The target is an ArnR1-like winged helix-turn-helix domain-containing protein from a Candidatus Woesearchaeota archaeon, and the sequence used may be only one of its domains. The binding site spans helices near both ends of the chain and their adjoining loops.

Target sequence: MKEAFKATILEFLLKKNCIGGAHTPLDRVKSCIELHSKQDKKEFEQALDELVKENWVISASKRTGKGTDTHLSLNPRTLNQISEYLRTH

The binder is a 121-residue nanobody (VHH), numbered sequentially rather than by an antibody scheme.

Starting sequence: QVQLVESGGGLVQAGGSLRLSCAASGRTESFVYMGWFRQAPGKEREFVAVVAVRGTNTDYAHSVKGRFTISRDNAKNTVYLQMNSLKPEDTAVYYCAVLSRLRNGRYGMYWGQGTQVTVSS

Modelled complex:
């Protein structure tokens, strides 16, 4: 369910202290959140897209020798909205 | 159980400085971030600054970056906001905030009562 993945992504970033300039690779987030089905992977991507569009999560691309590597962090500007969401989900 | 007590607000002329303090008690081992928000009359509460309880990560609203500095005293569970080069636009009630892990495993934010900062031109 998309709403469950939104909460899971936010909690992962909180636990890893990924806020503002402190970020973590998207692949690490995906590997720690066990995505077993194509439907789970689709719902995860939708959840992440919503978090980025809402400005709750900052998505940054880093260039590597093998292409781009996406990194995620929490947006401190929206901590109040994030905390209200996580209190109920 | 969690209590946040702000102090240090007041009236100051533009260009002046103030230092806000927030002493925290209760379940302090569960704190993840401590920070400051502010609310001017007729506006929504807005982010000012945050510091991670573990480590040294800080971040600031663009409007205060370079003028305000957030810091912590870990031994006292106290967060500070040093406000320099104050402008009339900084006039607001300043709230201490703590993002904490709750007993049910979810996360939530605790708020202080606020302290008034008034910057006269």
């Amino acid at each position: 369910m998309k709403e469950a993945f939104k909460a899971t992504i936010l909690e992962f970033l909180l636990k890893k202290n990924c806020i503002g300039g402190a970020h973590t690779p998207l692949d690490r987030v995906k590997s720690c959140i066990e995505l077993h089905s194509k439907q789970d992977k689709k719902e995860f991507e939708q959840a992440l897209d919503e978090l980025v569009k809402e400005n709750w999560v900052i998505s940054a691309s880093k260039r590597t020798g093998k292409g781009t590597d996406t990194h995620l962090s929490l947006n401190p500007r929206t901590l109040n909205q994030i905390s209200e969401y996580l209190r109920t989900h | 159980q969690v209590q946040l007590v702000e102090s240090g607000g007041g009236l100051v002329q533009a260009g002046g400085s103030l230092r806000l303090s927030c002493a925290a008690s209760g379940r302090t081992e569960s704190f993840v971030y401590m920070g400051w928000f502010r609310q001017a009359p007729g506006k929504e509460r807005e982010f000012v600054a945050v510091v991670a309880v573990r480590g040294t990560n800080t971040d600031y609203a663009h409007s205060v970056k370079g003028r305000f500095t957030i810091s912590r005293d870990n031994a006292k569970n106290t967060v500070y906001l040093q406000m320099n080069s104050l402008k009339p636009e900084d006039t607001a009630v300043y709230y201490c905030a703590v993002l904490s892990r709750l007993r049910n495993g979810r996360y939530g934010m605790y708020w202080g009562q606020g302290t008034q900062v008034t910057v006269s031109s």

Structures and outcomes are computed, not measured, with each mutation's effect inferred from a model's rating of the interface. Every mutant is made from and compared with the reference, the best design up to that point, which is initially the starting sequence.

After D59→E in CDR2, predicted binding moves neither up nor down. The binder's D59 rests against target loop residues G20 and P76. Glutamate keeps both contacts and hydrogen-bonds to the target's G21 backbone, while the backbone of binder M109 gains a bond to target R87. The added bonds bring no evident advantage, and D59 stays.

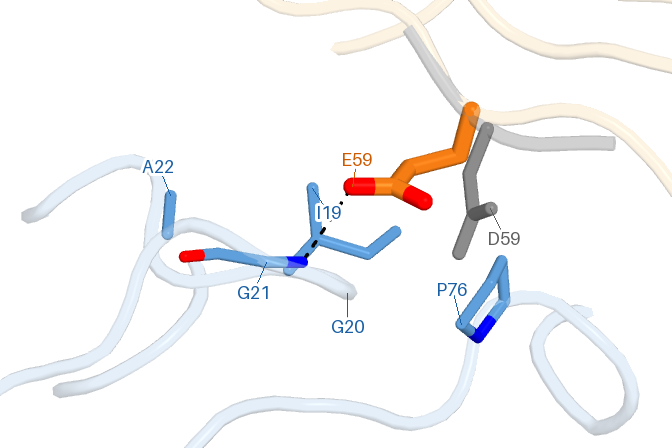
D59→E near target G20, G21 and P76, with the old side chain in gray, the new one in orange and target residues in blue. Here and below, any dashes link polar atoms that lie close in one sampled model; the discussion ignores those that don't recur across predictions.

For the CDR1 mutant Y33→N, binding probably deteriorates sharply. The binder's tyrosine lies against target L14 and I19, whereas with asparagine the model cannot place the nanobody reliably. A small polar amide is presumably a poor cover for these hydrophobic side chains.

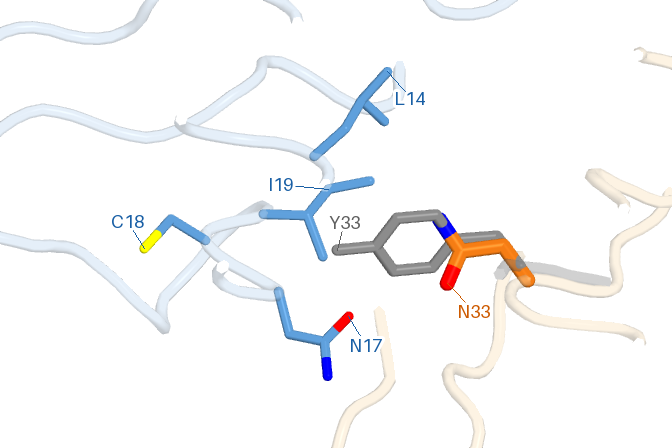
Y33→N laid onto the reference pose, with target L14, N17 and I19.

Versus the reference, D59→S is predicted to bind worse. Serine only grazes target G20 and P76, which both aspartate and glutamate engage. The position seems to need more reach than serine offers, although the lost negative charge may also matter.

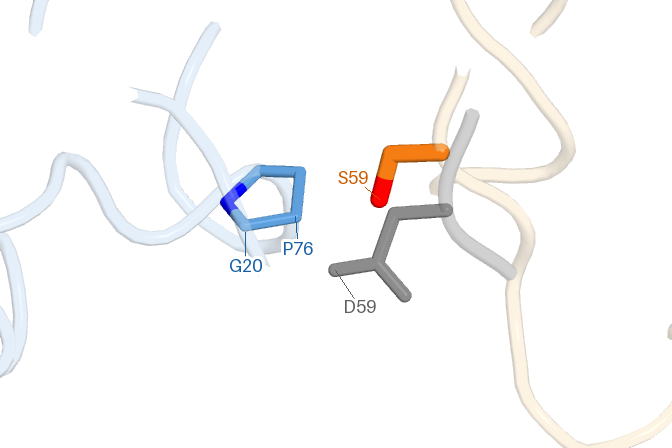
D59→S with target G20 and P76.

The CDR3 mutant R106→W is judged far worse in predicted binding. The binder's arginine hydrogen-bonds to the backbone of target R87 and lies along R87 and H89, at the end of the chain. Tryptophan yields no dependable model of the complex. Its rigid ring probably cannot reproduce the flexible reach and hydrogen bonding of arginine.

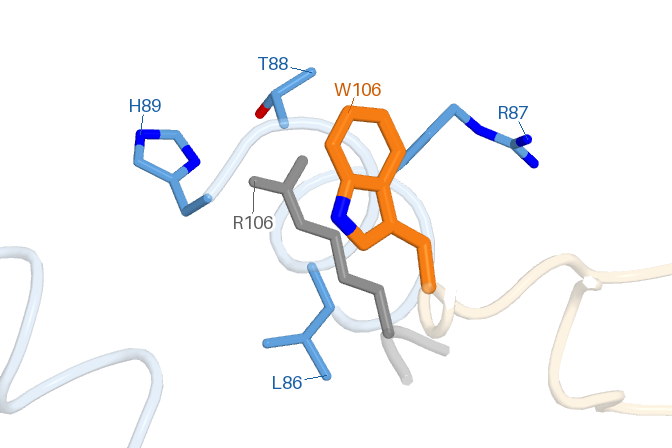
R106→W with target L86, R87, T88 and H89.

In the presence of L99→Y, also in CDR3, modelled binding appears greatly diminished. The binder's leucine meets target L14, a pairing of two aliphatic side chains. With tyrosine the nanobody's placement is uncertain, possibly because the larger ring does not fit the available space.

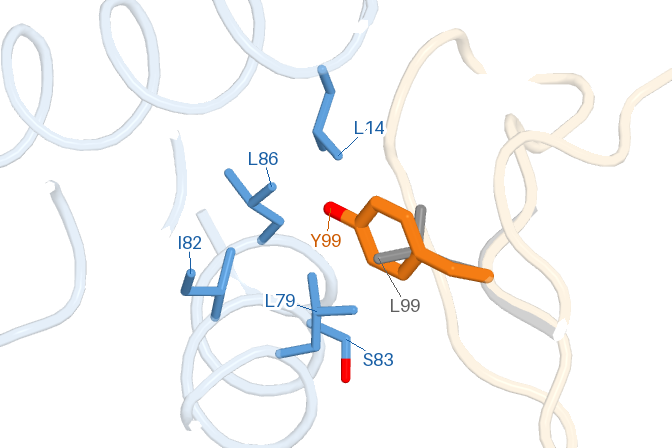
L99→Y laid onto the reference pose, with target L14, L79, S83 and L86.

Per the model, Y107→E in CDR3 moves binding steeply downward. The binder's Y107 covers target E11, L14 and L86, and its main chain hydrogen-bonds to that of target R87. The mutant has no trustworthy bound arrangement. Glutamate removes the aromatic surface and would bring a negative charge near E11, and either could contribute.

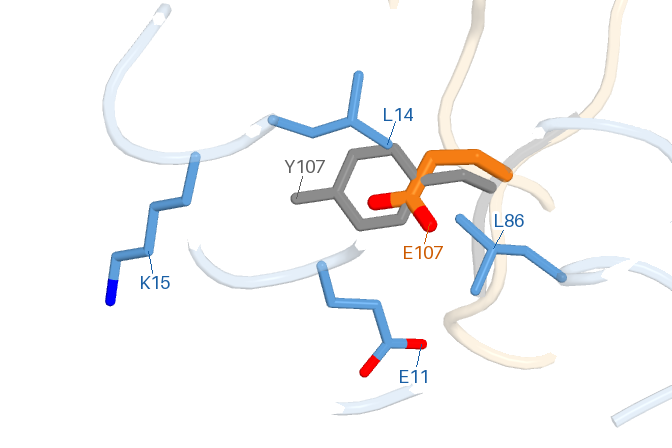
Y107→E with target E11, L14, K15 and L86.

For L99→S, binding probably deteriorates severely. Leucine's contact with target L14 gives way to a complex that the model cannot position with confidence. Since both a larger and a smaller residue fare badly, the site appears to require a nonpolar side chain of closely matched size.

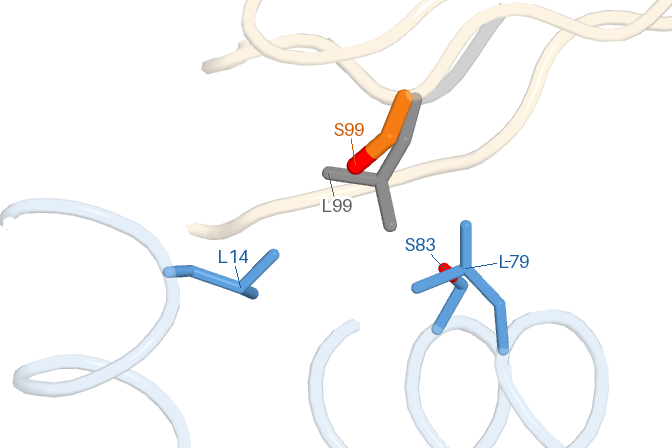
L99→S with target L14, L79 and S83.

Y107→S is expected to bind far worse than the reference. Serine is too short to span target E11, L14 and L86 as tyrosine does, and no reliable pose emerges. Because serine is neutral, charge repulsion cannot explain both results at this position, and loss of the ring is the likelier common cause.

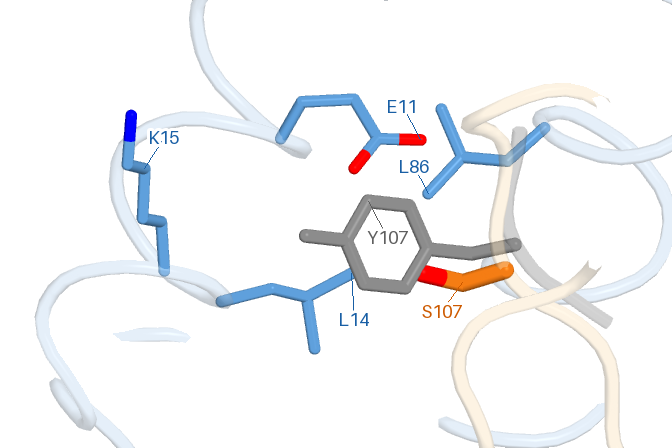
Y107→S with target E11, L14, K15 and L86.

The predicted binding of G108→Y in CDR3 is judged worse. The binder's glycine only brushes target S83. Tyrosine makes a new contact with target R87, but the main-chain hydrogen bond between binder Y107 and R87 disappears. Glycine may permit a loop conformation that supports this bond.

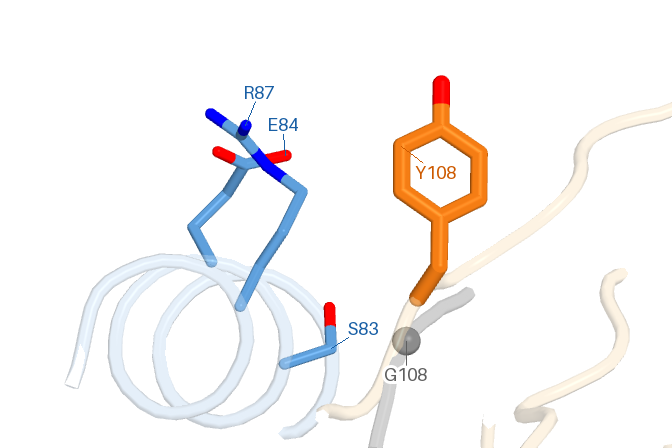
G108→Y with target S83, E84 and R87.

With N57→P in CDR2, modelled binding appears enhanced. The binder gives up asparagine's hydrogen bond to the target's N17 backbone, while proline settles against target A22 and binder V50 comes into contact with target I19. Nonpolar contact, perhaps helped by a stiffer backbone, seems to outweigh the lost bond. This mutant becomes the reference.

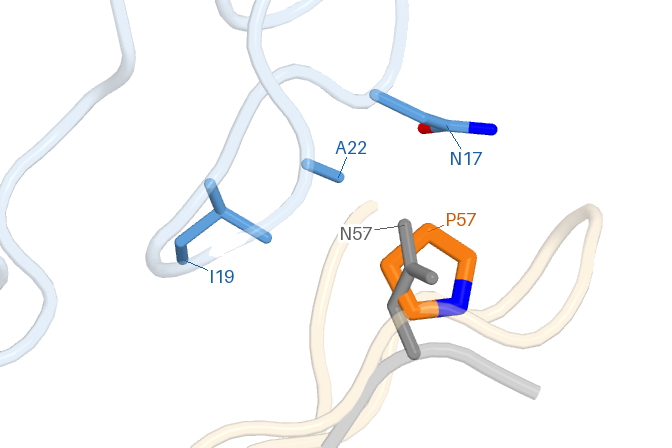
N57→P with target N17, I19 and A22.

After G55→H in CDR2, predicted binding moves downward. Glycine and histidine both make only marginal contact with target N17, so the contacts do not explain the decline. The binder's loop may rely on backbone angles that glycine adopts more easily.

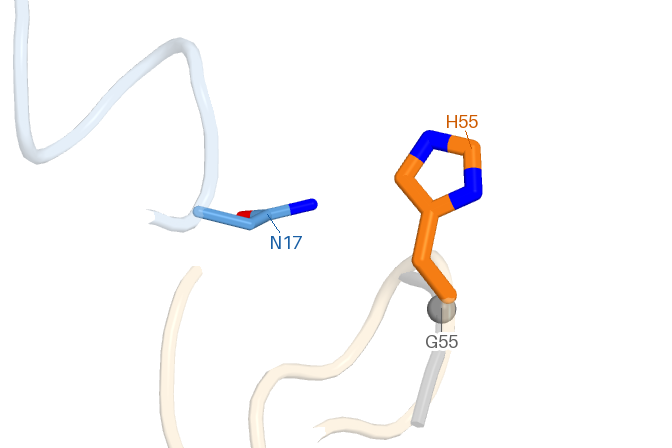
G55→H with target N17.

For L99→I, binding probably deteriorates markedly. In the current reference, the binder's leucine touches target L14 and S83, whereas isoleucine touches L14 and L79. The two are isomers of similar hydrophobicity, so the result points to shape. Branching closer to the backbone may suit this space or the CDR3 conformation poorly.

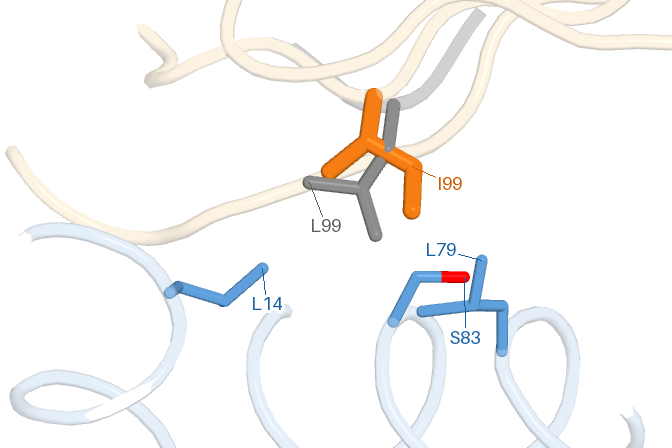
L99→I with target L14, L79 and S83.

Versus the reference, Y33→F is predicted to bind better. Phenylalanine keeps the contacts with target L14 and I19 and adds N17 and L74. Removing the hydroxyl plausibly lets the ring sit more fully in this largely hydrophobic patch, consistent with the poor showing of polar asparagine. F33 joins P57 in the reference.

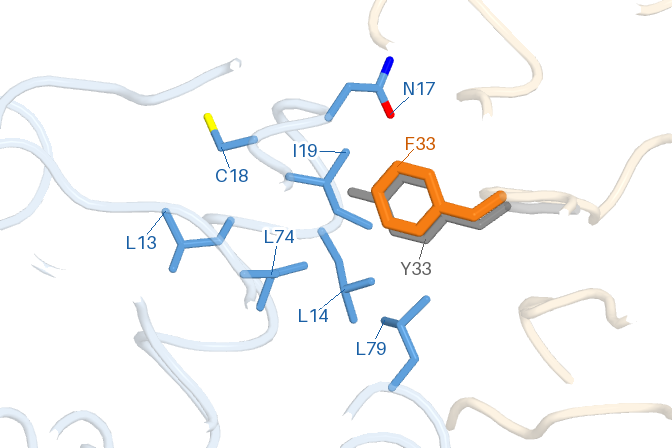
Y33→F with target L14, N17, I19 and L74.

The CDR3 mutant R101→Q is judged better in predicted binding. Neither side chain makes a persistent contact with the target, and a hydrogen bond from the backbone of binder R54 to target N17 is lost, so the contacts do not account for the gain. An indirect effect on loop conformation or overall charge is possible. The reference now carries P57, F33 and Q101.

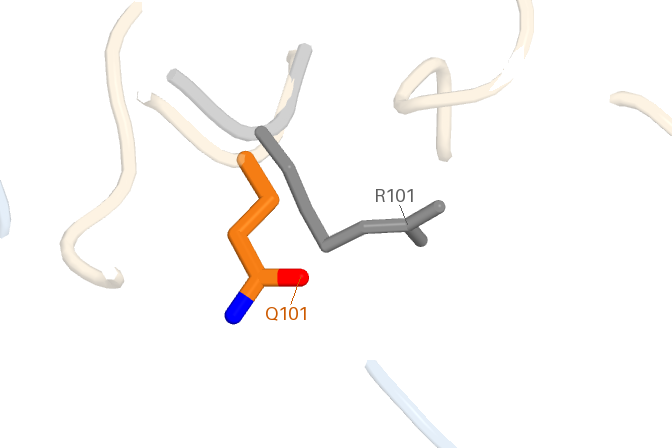
R101→Q, with no target residue close enough to be drawn.

In the presence of L99→E, modelled binding appears strongly diminished. Glutamate still touches target L14, as leucine does, and hydrogen-bonds to target S83. The binder's R54 regains its backbone bond to target N17, but its R106 loses the contact and hydrogen bond that it makes with target T88 in the reference. The new bonds probably cannot repay the cost of placing a charge in a site suited to leucine.

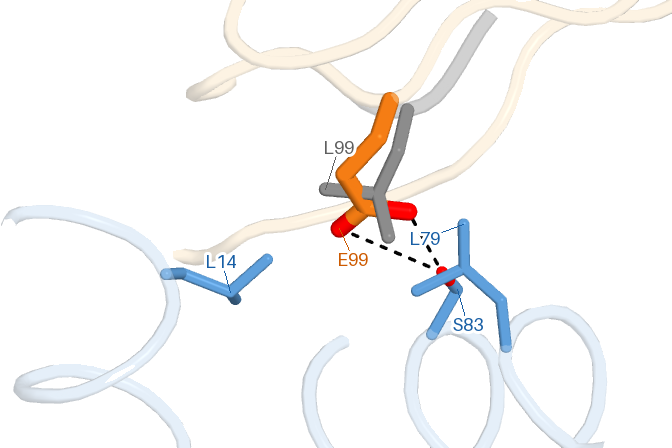
L99→E with target L14, L79 and S83.

Per the model, Y107→L moves binding far downward. Leucine retains target L14 but loses E11, L86 and the main-chain bond with R87. Elsewhere, binder V32 parts from target L14 and binder R106 from target T88. Hydrophobicity alone seems insufficient here, and the broad tyrosine ring may also hold neighboring residues in place.

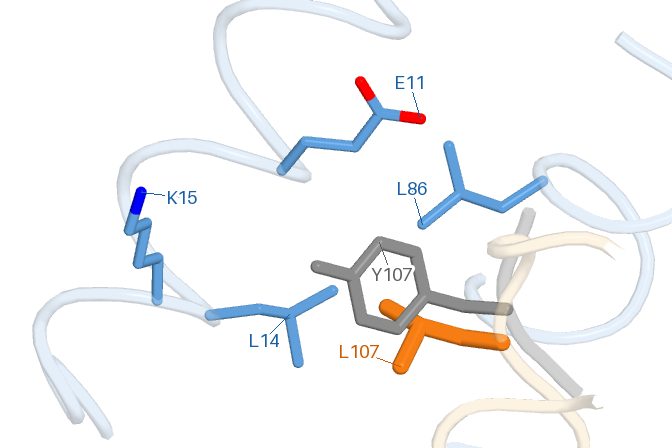
Y107→L with target E11, L14, K15 and L86.

For P57→R, binding probably deteriorates substantially. Arginine keeps proline's contact with target A22, lies against N17 and hydrogen-bonds to the backbone of K16 and N17, while binder F33 and L99 both reach target L79. These added contacts do not explain the decline. As with the comparison to asparagine, proline's compact, rigid ring may matter more than hydrogen bonds.

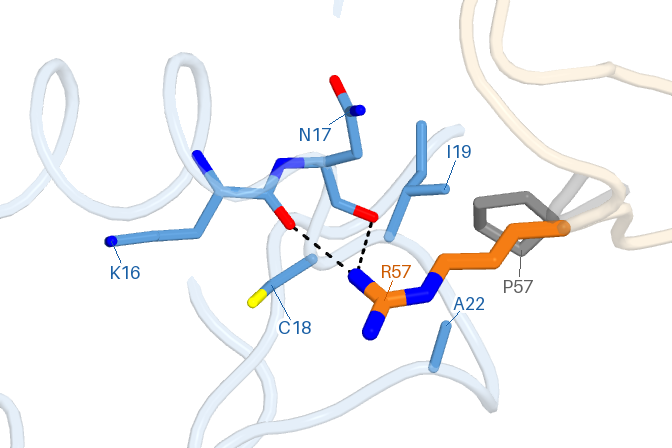
P57→R with target K16, N17 and A22.

A52→V in CDR2 is expected to bind much worse than the reference. Both residues touch target N17. With valine, binder F33 gains target L79, but binder V32 loses target L14 and binder D59 loses target P76. The extra bulk may shift the nanobody enough to loosen contacts elsewhere.

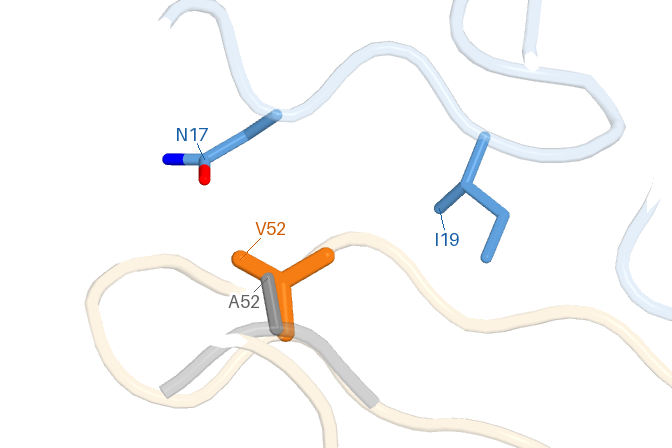
A52→V with target N17 and I19.

The predicted binding of F33→L is judged about equivalent. Leucine keeps target L14, gives up N17, I19 and L74, and picks up L79, while binder L99 gains target S83. The position therefore seems to need a sizable nonpolar group, though not necessarily an aromatic one. The reference retains F33.

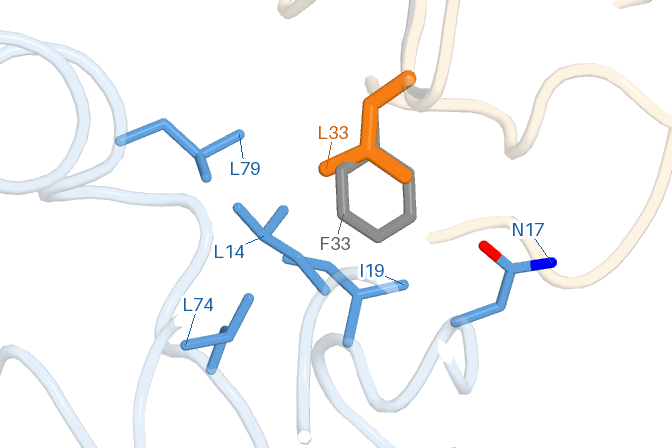
F33→L with target L14, N17, I19, L74 and L79.

The best design overall combines Y33→F, N57→P and R101→Q. It is predicted to bind far better than the starting nanobody, and its interface is modelled with confidence.

Final sequence: QVQLVESGGGLVQAGGSLRLSCAASGRTESFVFMGWFRQAPGKEREFVAVVAVRGTPTDYAHSVKGRFTISRDNAKNTVYLQMNSLKPEDTAVYYCAVLSQLRNGRYGMYWGQGTQVTVSS

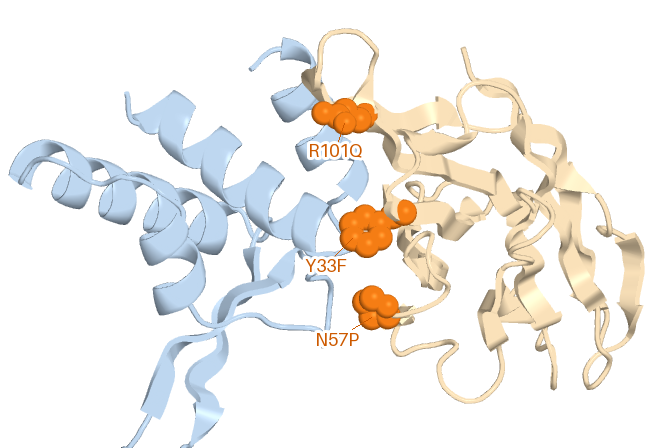
The final complex, with the target in pale blue, the binder in pale orange and the side chains that differ from the start as orange spheres.

For this target, the predictions favor a binder that covers the hydrophobic surface around L14 with well-fitted side chains. Binder residues V32, F33, L99 and Y107 converge there. Position 33 does best with phenylalanine or leucine, less well with tyrosine and poorly with asparagine. Position 99 favors leucine over every alternative tried, including isoleucine. Position 107 favors tyrosine, which extends to target E11 and L86 and whose main chain bonds to target R87.

At the target's C-terminal end, the model prefers binder R106 to tryptophan for engaging R87, T88 and H89, with glycine kept at 108. Against the target's loop from N17 to A22, it favors compact binder residues, namely A52, G55 and P57, together with aspartate or glutamate at 59 to reach target G20 and P76. Glutamine is preferred to arginine at binder position 101, away from direct contact. Binder F47, V50, M109 and W111 complete the modelled interface but are untested.

The predictions argue against small polar or charged side chains facing target L14, added bulk at binder positions 52, 55 and 108, and shortening residue 59 to serine. They also caution against pursuing hydrogen bonds for their own sake, since the mutants that add them are predicted to bind no better, and often much worse.